Fitting a helical minibinder to a polar loop and its charged rim

A surface made of threonines, amides and charged side chains poses an awkward problem, because water already satisfies most of its groups. A binder has to replace the hydrogen bonds it displaces while making use of what little nonpolar surface there is. This site, on the SH3 domain-binding glutamic acid-rich-like protein from Autobranchia, was of that kind: a threonine-rich loop bordered by helices carrying arginines and glutamates.

The target sequence was: MVVKLYTTSVTTNREIFNKQNRIKHVFEAKGIPFEEIDLCQDQEAREIMREKAGIPDLLPPAIFNDDKYCGDFQQFEDSVEDNTLKVFLKME

The starting design was an 82-residue minibinder with two long helices: SSLEIISYAKEQILKQIKILFKIIDDFFNEIIDVILKNESKKEIIKLVEKTTDKYIKFIENSLEDLELAFKQFEDSLIKELN

Folding the sequences together gives this model.
Amino acid sequence: MVVKLYTTSVTTNREIFNKQNRIKHVFEAKGIPFEEIDLCQDQEAREIMREKAGIPDLLPPAIFNDDKYCGDFQQFEDSVEDNTLKVFLKME
Amino acid sequence: SSLEIISYAKEQILKQIKILFKIIDDFFNEIIDVILKNESKKEIIKLVEKTTDKYIKFIENSLEDLELAFKQFEDSLIKELN
């Protein structure tokens, strides 16, 4: 069971960097181990991400547990606010 | 500031273009590898077609990212100017 965070290291939208950093900070603070997959470094990862989520135009950041899509940043943020992060990450 | 938004966007768009160039370079290196590692003409043709289809998709995705980068820069700049 591996939490995966798909990210981009290149974007003109600084909000995307802020969202990605927020997710990583929360994972680190709560001791949630995760793998980061940068779509700029792995050209095959984008199609894999989209296929496994069933969302053809999905953009990072995208959060998975193994091959199961957990959701986007807004859903992540809602789960932190509601104290349901582990349910959102499908760890329960 | 507007100047920081412009400078940052220029830097990011140029990085995106470097990524596109890398994808193109990787395509031709993979084509060379296909030719060097296979003996059957029919197998080479099949692998070239498969490799070409794969890299066309990578290029399409990279071009979508570049288009998105310009649109997101425009939005950021307009928000700063308002």

Every statement about binding here came from a computed assessment of a computed structure, and nothing was measured. At each step, a script made substitutions in the best design so far, which I call the incumbent.

Step 1 combined N61R and Q72Y on the binder's second helix. Asn61 had rested against the target's Arg46 and hydrogen bonded to its Glu47, while Gln72 had bonded to the target's Thr11 and touched its Asn13. The variant was expected to be a weaker binder than the start and was dropped. It could not be placed reliably on the target. Both replacements were bulkier and may have disrupted the bonds made by the amides, but their effects could not be separated.

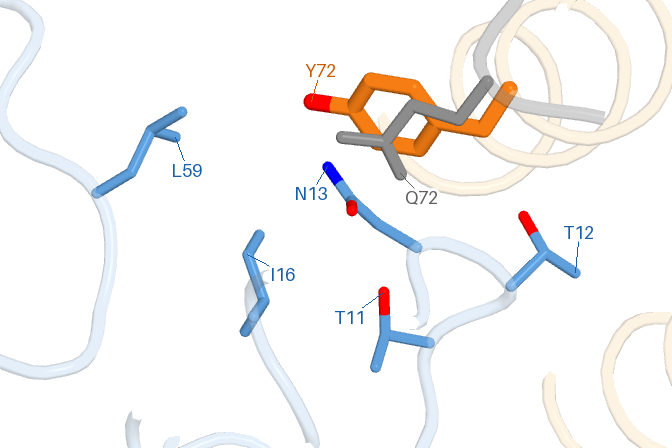
The binder's Q72Y substitution, with the old side chain in gray, the new one in orange, and target residues Thr11, Thr12, Asn13, Ile16 and Leu59 in blue. The close-ups each come from a single predicted structure, whose polar contacts are dashed; the text goes by what most predictions agree on, which may be fewer bonds.

Step 2 made F58K, D65N and Q72E on the same helix. Phe58 had lain against the target's Gln43 and Glu44, Asp65 had formed a salt bridge with its Arg46, and Gln72 had bonded to its Thr11. A far weaker binder was expected, and no dependable binding geometry emerged. Losing an aromatic face, neutralizing the salt bridge and putting a charge beside the loop could each have contributed.

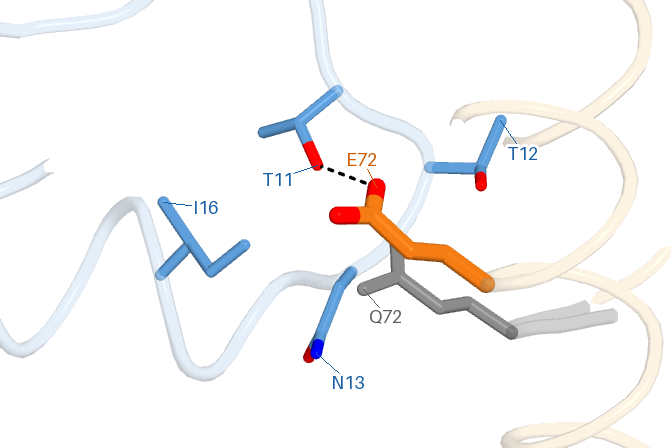
Q72E on the binder, shown with the target's Thr11, Thr12, Asn13 and Ile16.

Step 3 paired N38E with F58Y. Asn38, in the loop joining the binder's helices, had no consistent contact with the target, while Phe58 met the target's Gln43 and Glu44. Predicted binding was about the same, so the start remained the incumbent. Glu38 found no lasting partner either, and Tyr58 kept the neighbors of the phenylalanine, suggesting that either ring could do that packing.

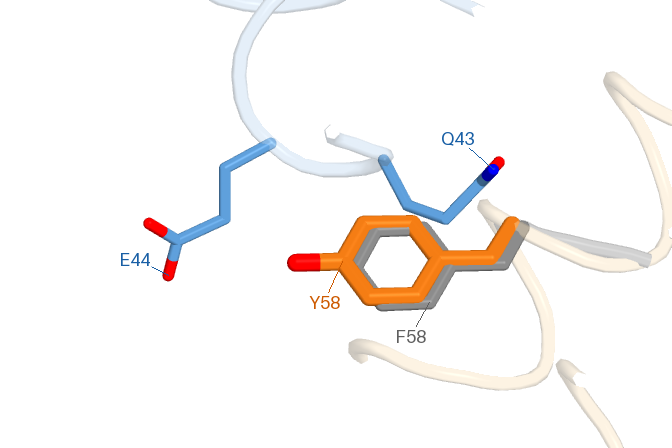
F58Y on the binder beside the target's Gln43 and Glu44.

Step 4 tried Y8F on the first helix and L68I on the second. Tyr8 had hydrogen bonded to the backbone of the target's Thr11 and leaned on its Thr12 and Arg14, whereas Leu68 had only grazed its Leu59. The result was expected to bind about as well as the start and was not kept. Phe8 lost the hydrogen bond, retained the packing and also reached the target's Phe17, while Ile68 remained marginal. Elsewhere, the binder's Lys57 and Asn61 let go of the target's Glu47. Gains and losses may have cancelled.

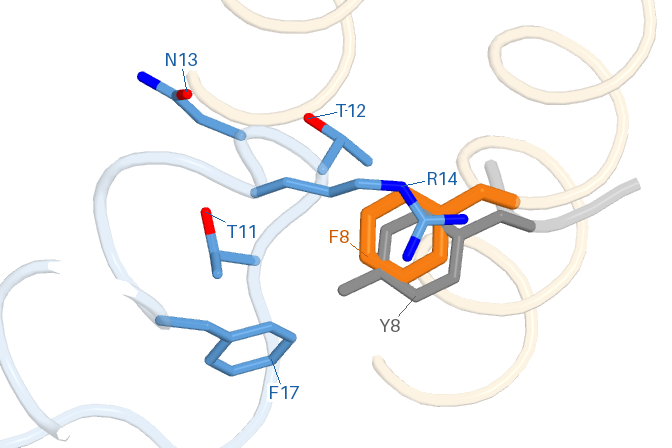
Y8F on the binder, with target residues Thr11, Thr12, Asn13, Arg14 and Phe17.

Step 5 introduced D65Q and A69I, a turn apart on the second helix. Asp65 had paired with the target's Arg46, and Ala69 had touched its Thr12 and bonded to it through the binder's backbone. This design was expected to be a stronger binder and became the incumbent, carrying both substitutions forward.

Gln65 now hydrogen bonded to both Arg46 and the backbone of Val10 on the target, and Ile69 kept the backbone bond to Thr12. The binder's Asn61 gained bonds to the target's Arg46 and to the backbone and side chain of its Gln43. On the first helix, Tyr8 lost its bond to the target's Thr11, while Ile13 and Ile19 eased away from the target's Thr12 and Val10, respectively. Glutamine is longer than aspartate and can donate as well as accept hydrogen bonds, which plausibly let it link the loop to the arginine. Still, neither substitution could be credited alone.

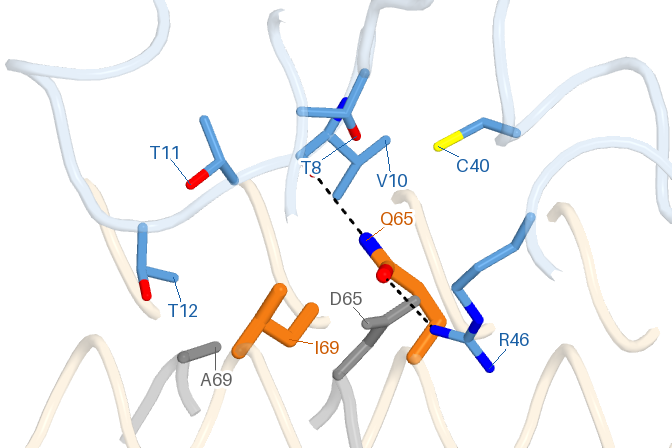
D65Q and A69I on the binder, with the target's Thr8, Val10, Thr11, Thr12, Cys40 and Arg46.

Step 6 applied Q65F and F73M to the second helix. Gln65 had linked the target's Val10 and Arg46, and Phe73 had covered its Thr12 while making a backbone hydrogen bond to it. The prediction was for a much weaker binder, with no trustworthy arrangement of the complex. A phenyl ring cannot replace an amide's hydrogen bonds, which offered a likely explanation, although removing the ring at position 73 may also have hurt.

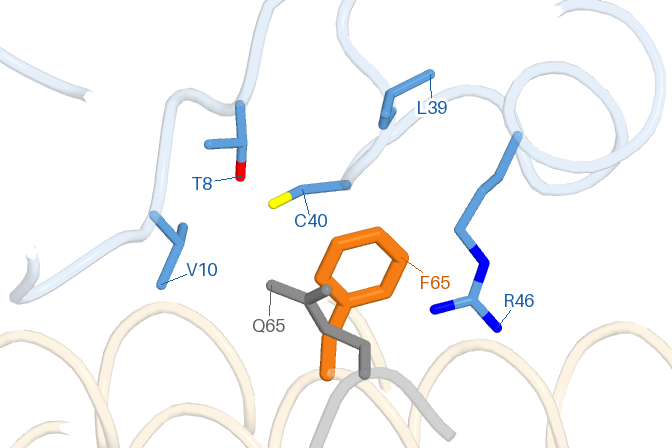
Q65F on the binder among target residues Thr8, Val10, Leu39, Cys40 and Arg46.

Step 7 brought together Y8F, F58K and I69Q. In the incumbent, Tyr8 sat against the target's Thr12, Arg14 and Phe17, Phe58 lay on its Gln43 and Glu44, and the backbone of Ile69 bonded to its Thr12. This combination was expected to be a far weaker binder, and its position on the target was uncertain. Making nonpolar positions 58 and 69 polar seemed the more drastic chemistry, but this step could not assign blame.

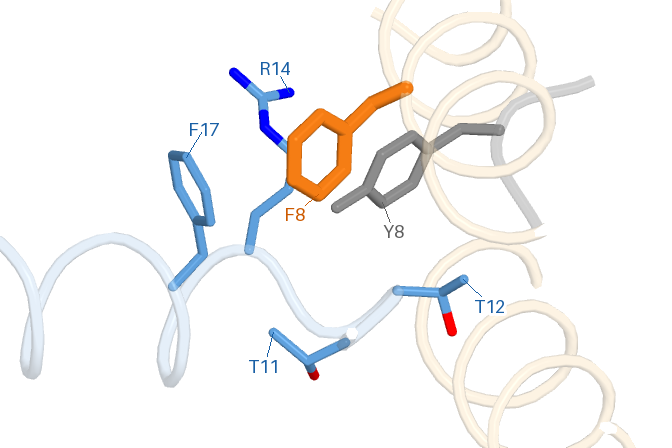
The binder's Y8F substitution near the target's Thr11, Thr12, Arg14 and Phe17.

Step 8 made E64T and Q72Y. Glu64, on the second helix, had formed salt bridges with the target's Arg46 and Arg50, while Gln72 still met its Thr11 and Asn13. Expected binding fell sharply, and the new contacts could not be read with confidence. Threonine has neither the charge nor the reach of glutamate. Tyr72 had also appeared in step 1, so both changes were suspects.

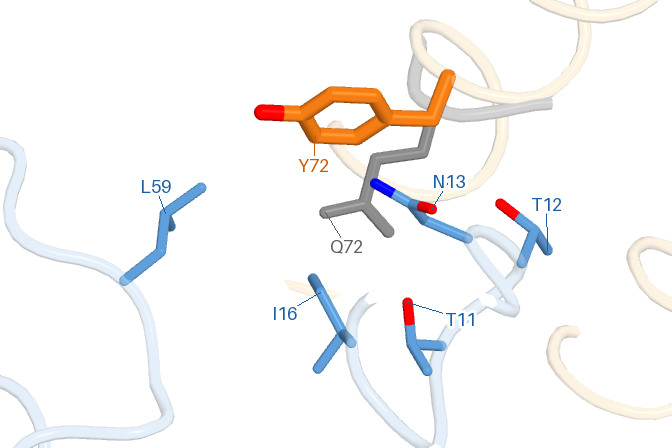
Q72Y, with the variant laid onto the earlier design's pose beside the target's Thr11, Thr12, Asn13, Ile16 and Leu59.

Step 9 combined I13P and K15R on the first helix with E64Q. Ile13 and Lys15 had only brushed the target's Thr12 and Val10, respectively, and Glu64 had engaged its Arg46 and Arg50. A much weaker binder was predicted, without a credible docked structure. Proline within a helix removes a backbone hydrogen bond donor and tends to kink it, so even a marginal contact position could have done damage. The lost charge at position 64 was another candidate.

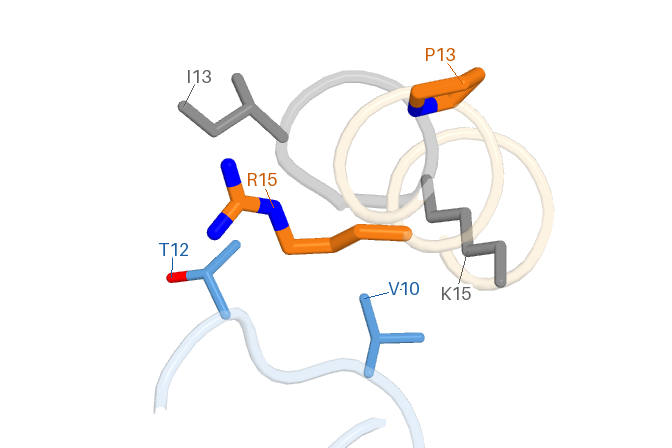
K15R and I13P on the binder, shown with the target's Val10 and Thr12.

Step 10 tested Y8L, N61F and Q72D. Tyr8 had contacted the target's Thr12, Arg14 and Phe17, Asn61 had bonded to its Gln43 and Arg46, and Gln72 to its Thr11. The variant was expected to bind far more weakly, and how it would sit remained unresolved. Phenylalanine could not have supplied the side-chain bonds of Asn61, aspartate may have been too short at position 72, and leucine offered no flat ring at position 8.

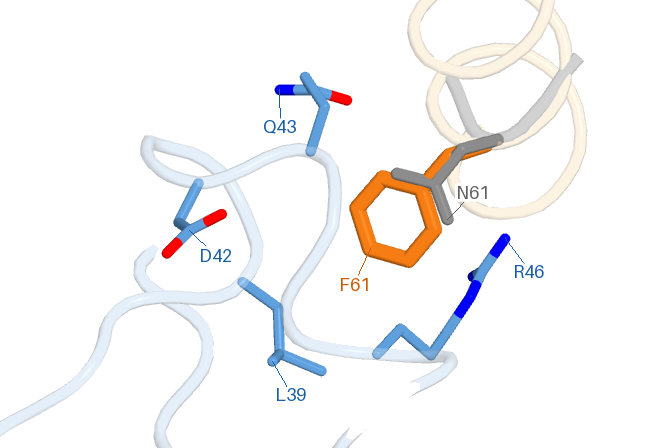
N61F, with the variant superimposed on the earlier design's pose near target residues Leu39, Asp42, Gln43 and Arg46.

Step 11 used Y8F and I69Q, changing the ring beside the target's Thr12, Arg14 and Phe17 and the residue whose backbone bonded to that same Thr12. Here too a far weaker binder was expected, with no reliable placement. Because the binder's Phe58 was intact, F58K was evidently not required for the kind of drop seen in step 7.

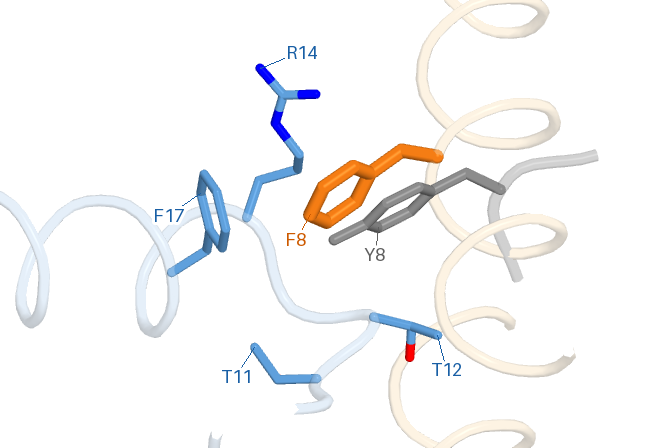
Y8F on the binder, drawn with the target's Thr11, Thr12, Arg14 and Phe17.

Step 12 made I69Q alone, at a residue whose only steady target contact was its backbone bond to Thr12. That was enough to give a much weaker predicted binder and an ill-defined complex. The contacts did not explain this, since glutamine has the same backbone. Alanine and isoleucine had both been accommodated, so the position may need a nonpolar side chain where the binder's helices meet the target loop. I69Q could have accounted for steps 7 and 11 by itself.

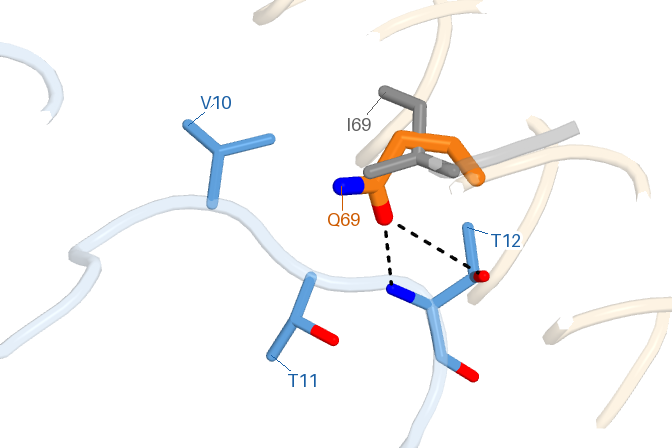
I69Q on the binder next to the target's Val10, Thr11 and Thr12.

Step 13 was Q12A, on the first helix. The binder's Gln12 had hydrogen bonded to the backbone of the target's Thr11 and nestled against that residue and Phe17. The alanine variant was expected to be a far weaker binder, and its orientation could not be established. A methyl group can neither make that bond nor fill the same space, so the glutamine probably served as an anchor on the loop.

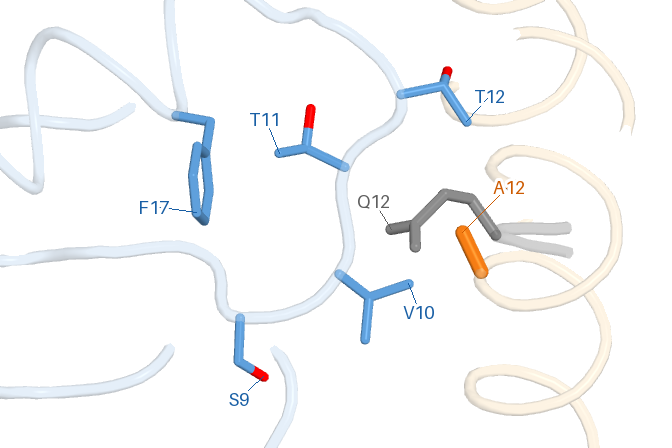
Q12A on the binder, with target residues Ser9, Val10, Thr11, Thr12 and Phe17.

Step 14 combined I23T, N61E and Q72T. Ile23, on the first helix, had pressed against the target's Gln43, Asn61 had bonded to its Gln43 and Arg46, and Gln72 had reached its Thr11 and Asn13. Modelled binding was much weaker, leaving no dependable contacts to inspect. Glutamate lacks the donor group of asparagine, and threonine is shorter than glutamine and more polar than isoleucine, so any of the changes might have mattered.

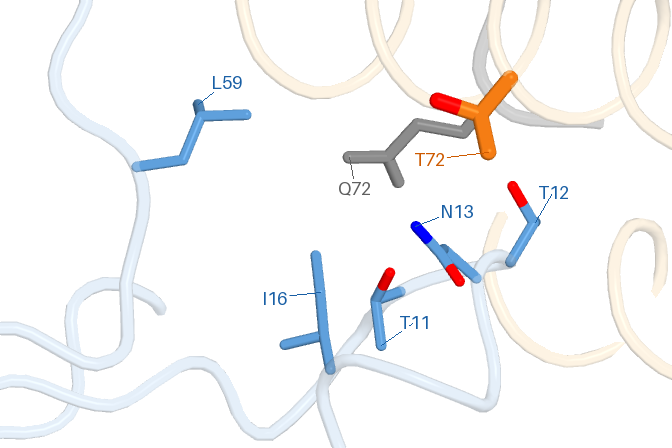
Q72T, with the variant overlaid on the earlier design's pose by the target's Thr11, Thr12, Asn13, Ile16 and Leu59.

Step 15 made Y8F by itself, where Tyr8 lay against the target's Thr12, Arg14 and Phe17. A stronger binder was expected, and this became the incumbent. Phe8 kept the same neighbors, and the binder's Ile13 regained its packing against the target's Thr12. Tyr8 had lost its hydrogen bond in step 5, so removing the hydroxyl may have spared the cost of burying an unpaired polar group. That would also fit the neutral result of step 4, when there was still a bond to lose, although L68I complicated that comparison.

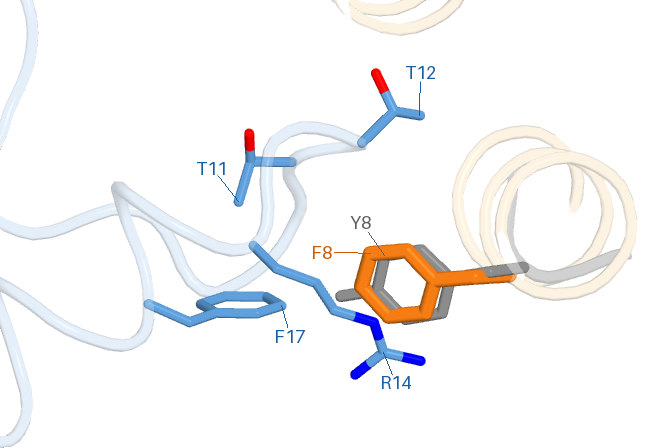
The binder's Y8F substitution alongside Thr11, Thr12, Arg14 and Phe17 of the target.

Step 16 tried I23T alone, replacing the isoleucine that rested on the target's Gln43. The design was expected to be a weaker binder and was set aside. Thr23 did form a hydrogen bond to Gln43, but the binder's Asn61 lost its bonds to both the side chain and backbone of that residue. The new hydroxyl may have competed for the glutamine or shifted it, a reminder to check what an added bond does to its neighbors.

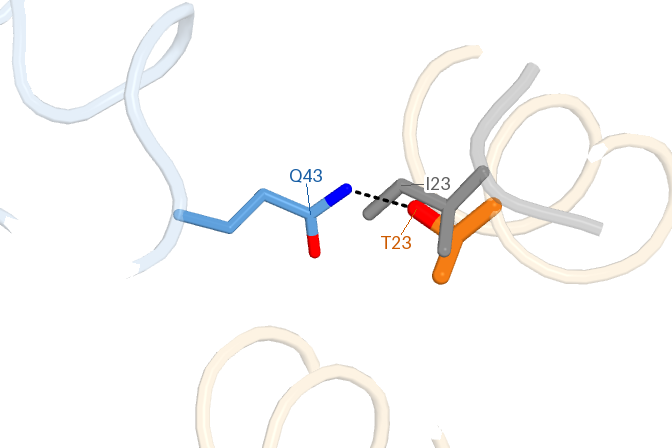
I23T on the binder beside the target's Gln43.

Step 17 introduced T52I, F58Y and L68I along the second helix. Thr52 had no persistent target contact, Phe58 lay on the target's Gln43 and Glu44, and Leu68 by now sat against its Leu59. This variant was expected to be a stronger binder, and all three substitutions passed into the incumbent. Tyr58 kept the packing and added a hydrogen bond to Glu44, Ile68 stayed on Leu59, and Ile52 found no steady partner. The binder's Ile13 again lost its packing on the target's Thr12. The new bond was an attractive explanation, but F58Y and L68I had each appeared in a neutral pair earlier, and an indirect effect of Ile52 remained possible.

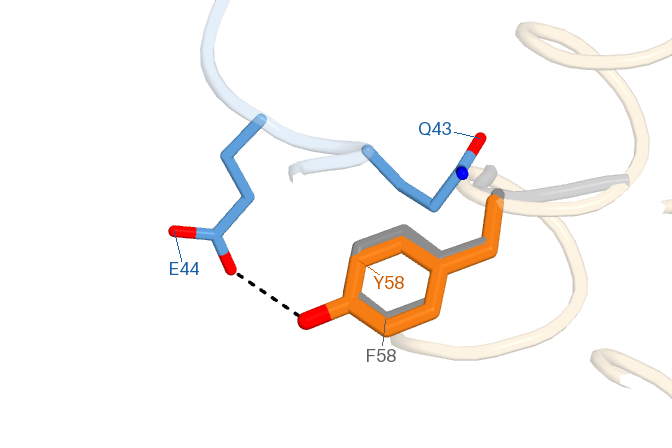
The binder's F58Y substitution with target residues Gln43 and Glu44.

Step 18 made I69S, at the residue bonded through its backbone to the target's Thr12. The expectation was a far weaker binder, and no convincing complex was obtained. Serine is close in size to the original alanine, so size alone was an unlikely cause. Together with I69Q, this pointed to polarity as the problem, though the contacts did not reveal why.

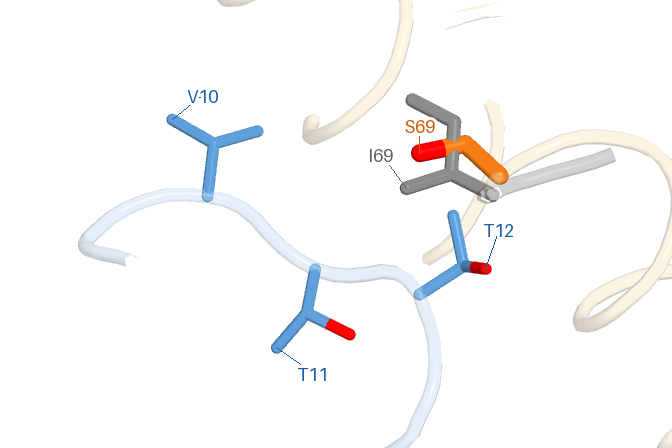
I69S on the binder, shown with the target's Val10, Thr11 and Thr12.

Step 19 put Q12K, Q16L and I23V on the first helix. Gln12 had held the target's Thr11 and touched its Phe17, Gln16 had skimmed its Val10 and Cys40, and Ile23 had met its Gln43. The variant was expected to be a much weaker binder, its placement was doubtful, and the incumbent stood. Given step 13, losing Gln12 was the likeliest cause, but the other substitutions were not tested separately.

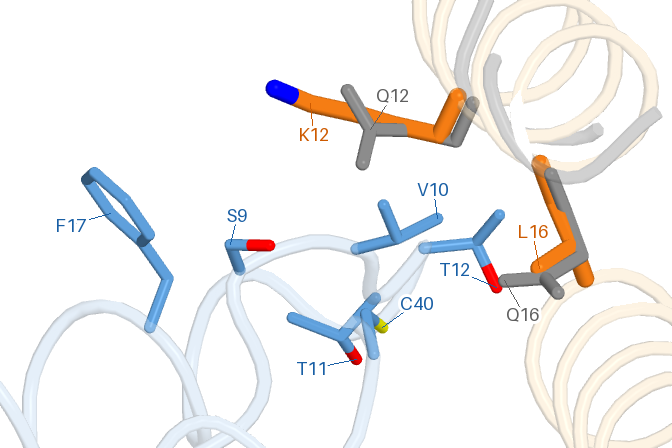
Q12K and Q16L on the binder, with the target's Ser9, Val10, Thr11, Thr12, Phe17 and Cys40.

The best design overall was the one from step 17, carrying Y8F, T52I, F58Y, D65Q, L68I and A69I. It was expected to be a far stronger binder than the start, and its interface was predicted with confidence.

Its sequence was: SSLEIISFAKEQILKQIKILFKIIDDFFNEIIDVILKNESKKEIIKLVEKTIDKYIKYIENSLEQLEIIFKQFEDSLIKELN

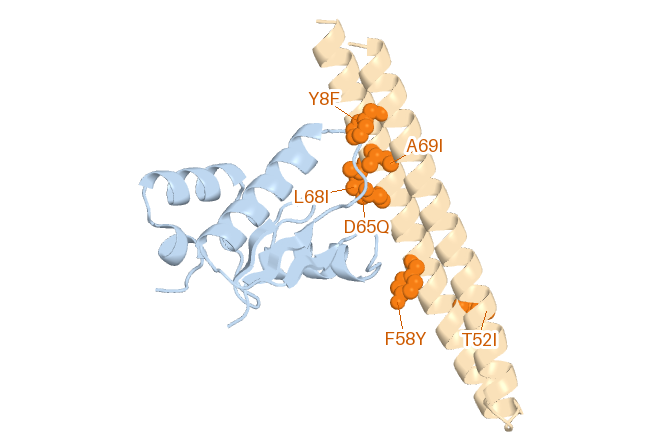
The whole final complex, with the target in pale blue, the binder in pale orange and the side chains that differ from the start as orange spheres.

For this target, the predictions favored neutral amides at the center of the interface, several of them bonded to the target's backbone. The binder's Gln12 and Gln72 held the target's Thr11, Gln65 bridged its Val10 and Arg46, and Asn61 tied its Gln43 to Arg46. The evidence was cleanest for Gln12, since the others were only changed in combination.

Around those amides, the predictions favored rings and nonpolar side chains: the binder's Phe8 against the target's Thr12, Arg14 and Phe17, Phe73 and Ile69 at its Thr12, Ile19 on its Cys40, Ile23 on its Gln43, leucine or isoleucine at position 68 on its Leu59, and an aromatic residue at position 58 over its Gln43 and Glu44. The modelled salt bridges joined the binder's Glu64 and Lys79 to the target's Arg50 and Glu15, respectively, though neither was tested in isolation.

The clearest things to avoid, according to the predictions, were a polar side chain at binder position 69, truncation of Gln12, and a threonine at position 23 that gained its own hydrogen bond as Asn61 lost others. Less directly, they argued against proline in the first helix, lysine at position 58, loss of the charge at position 64, and bulky or charged replacements for the central amides.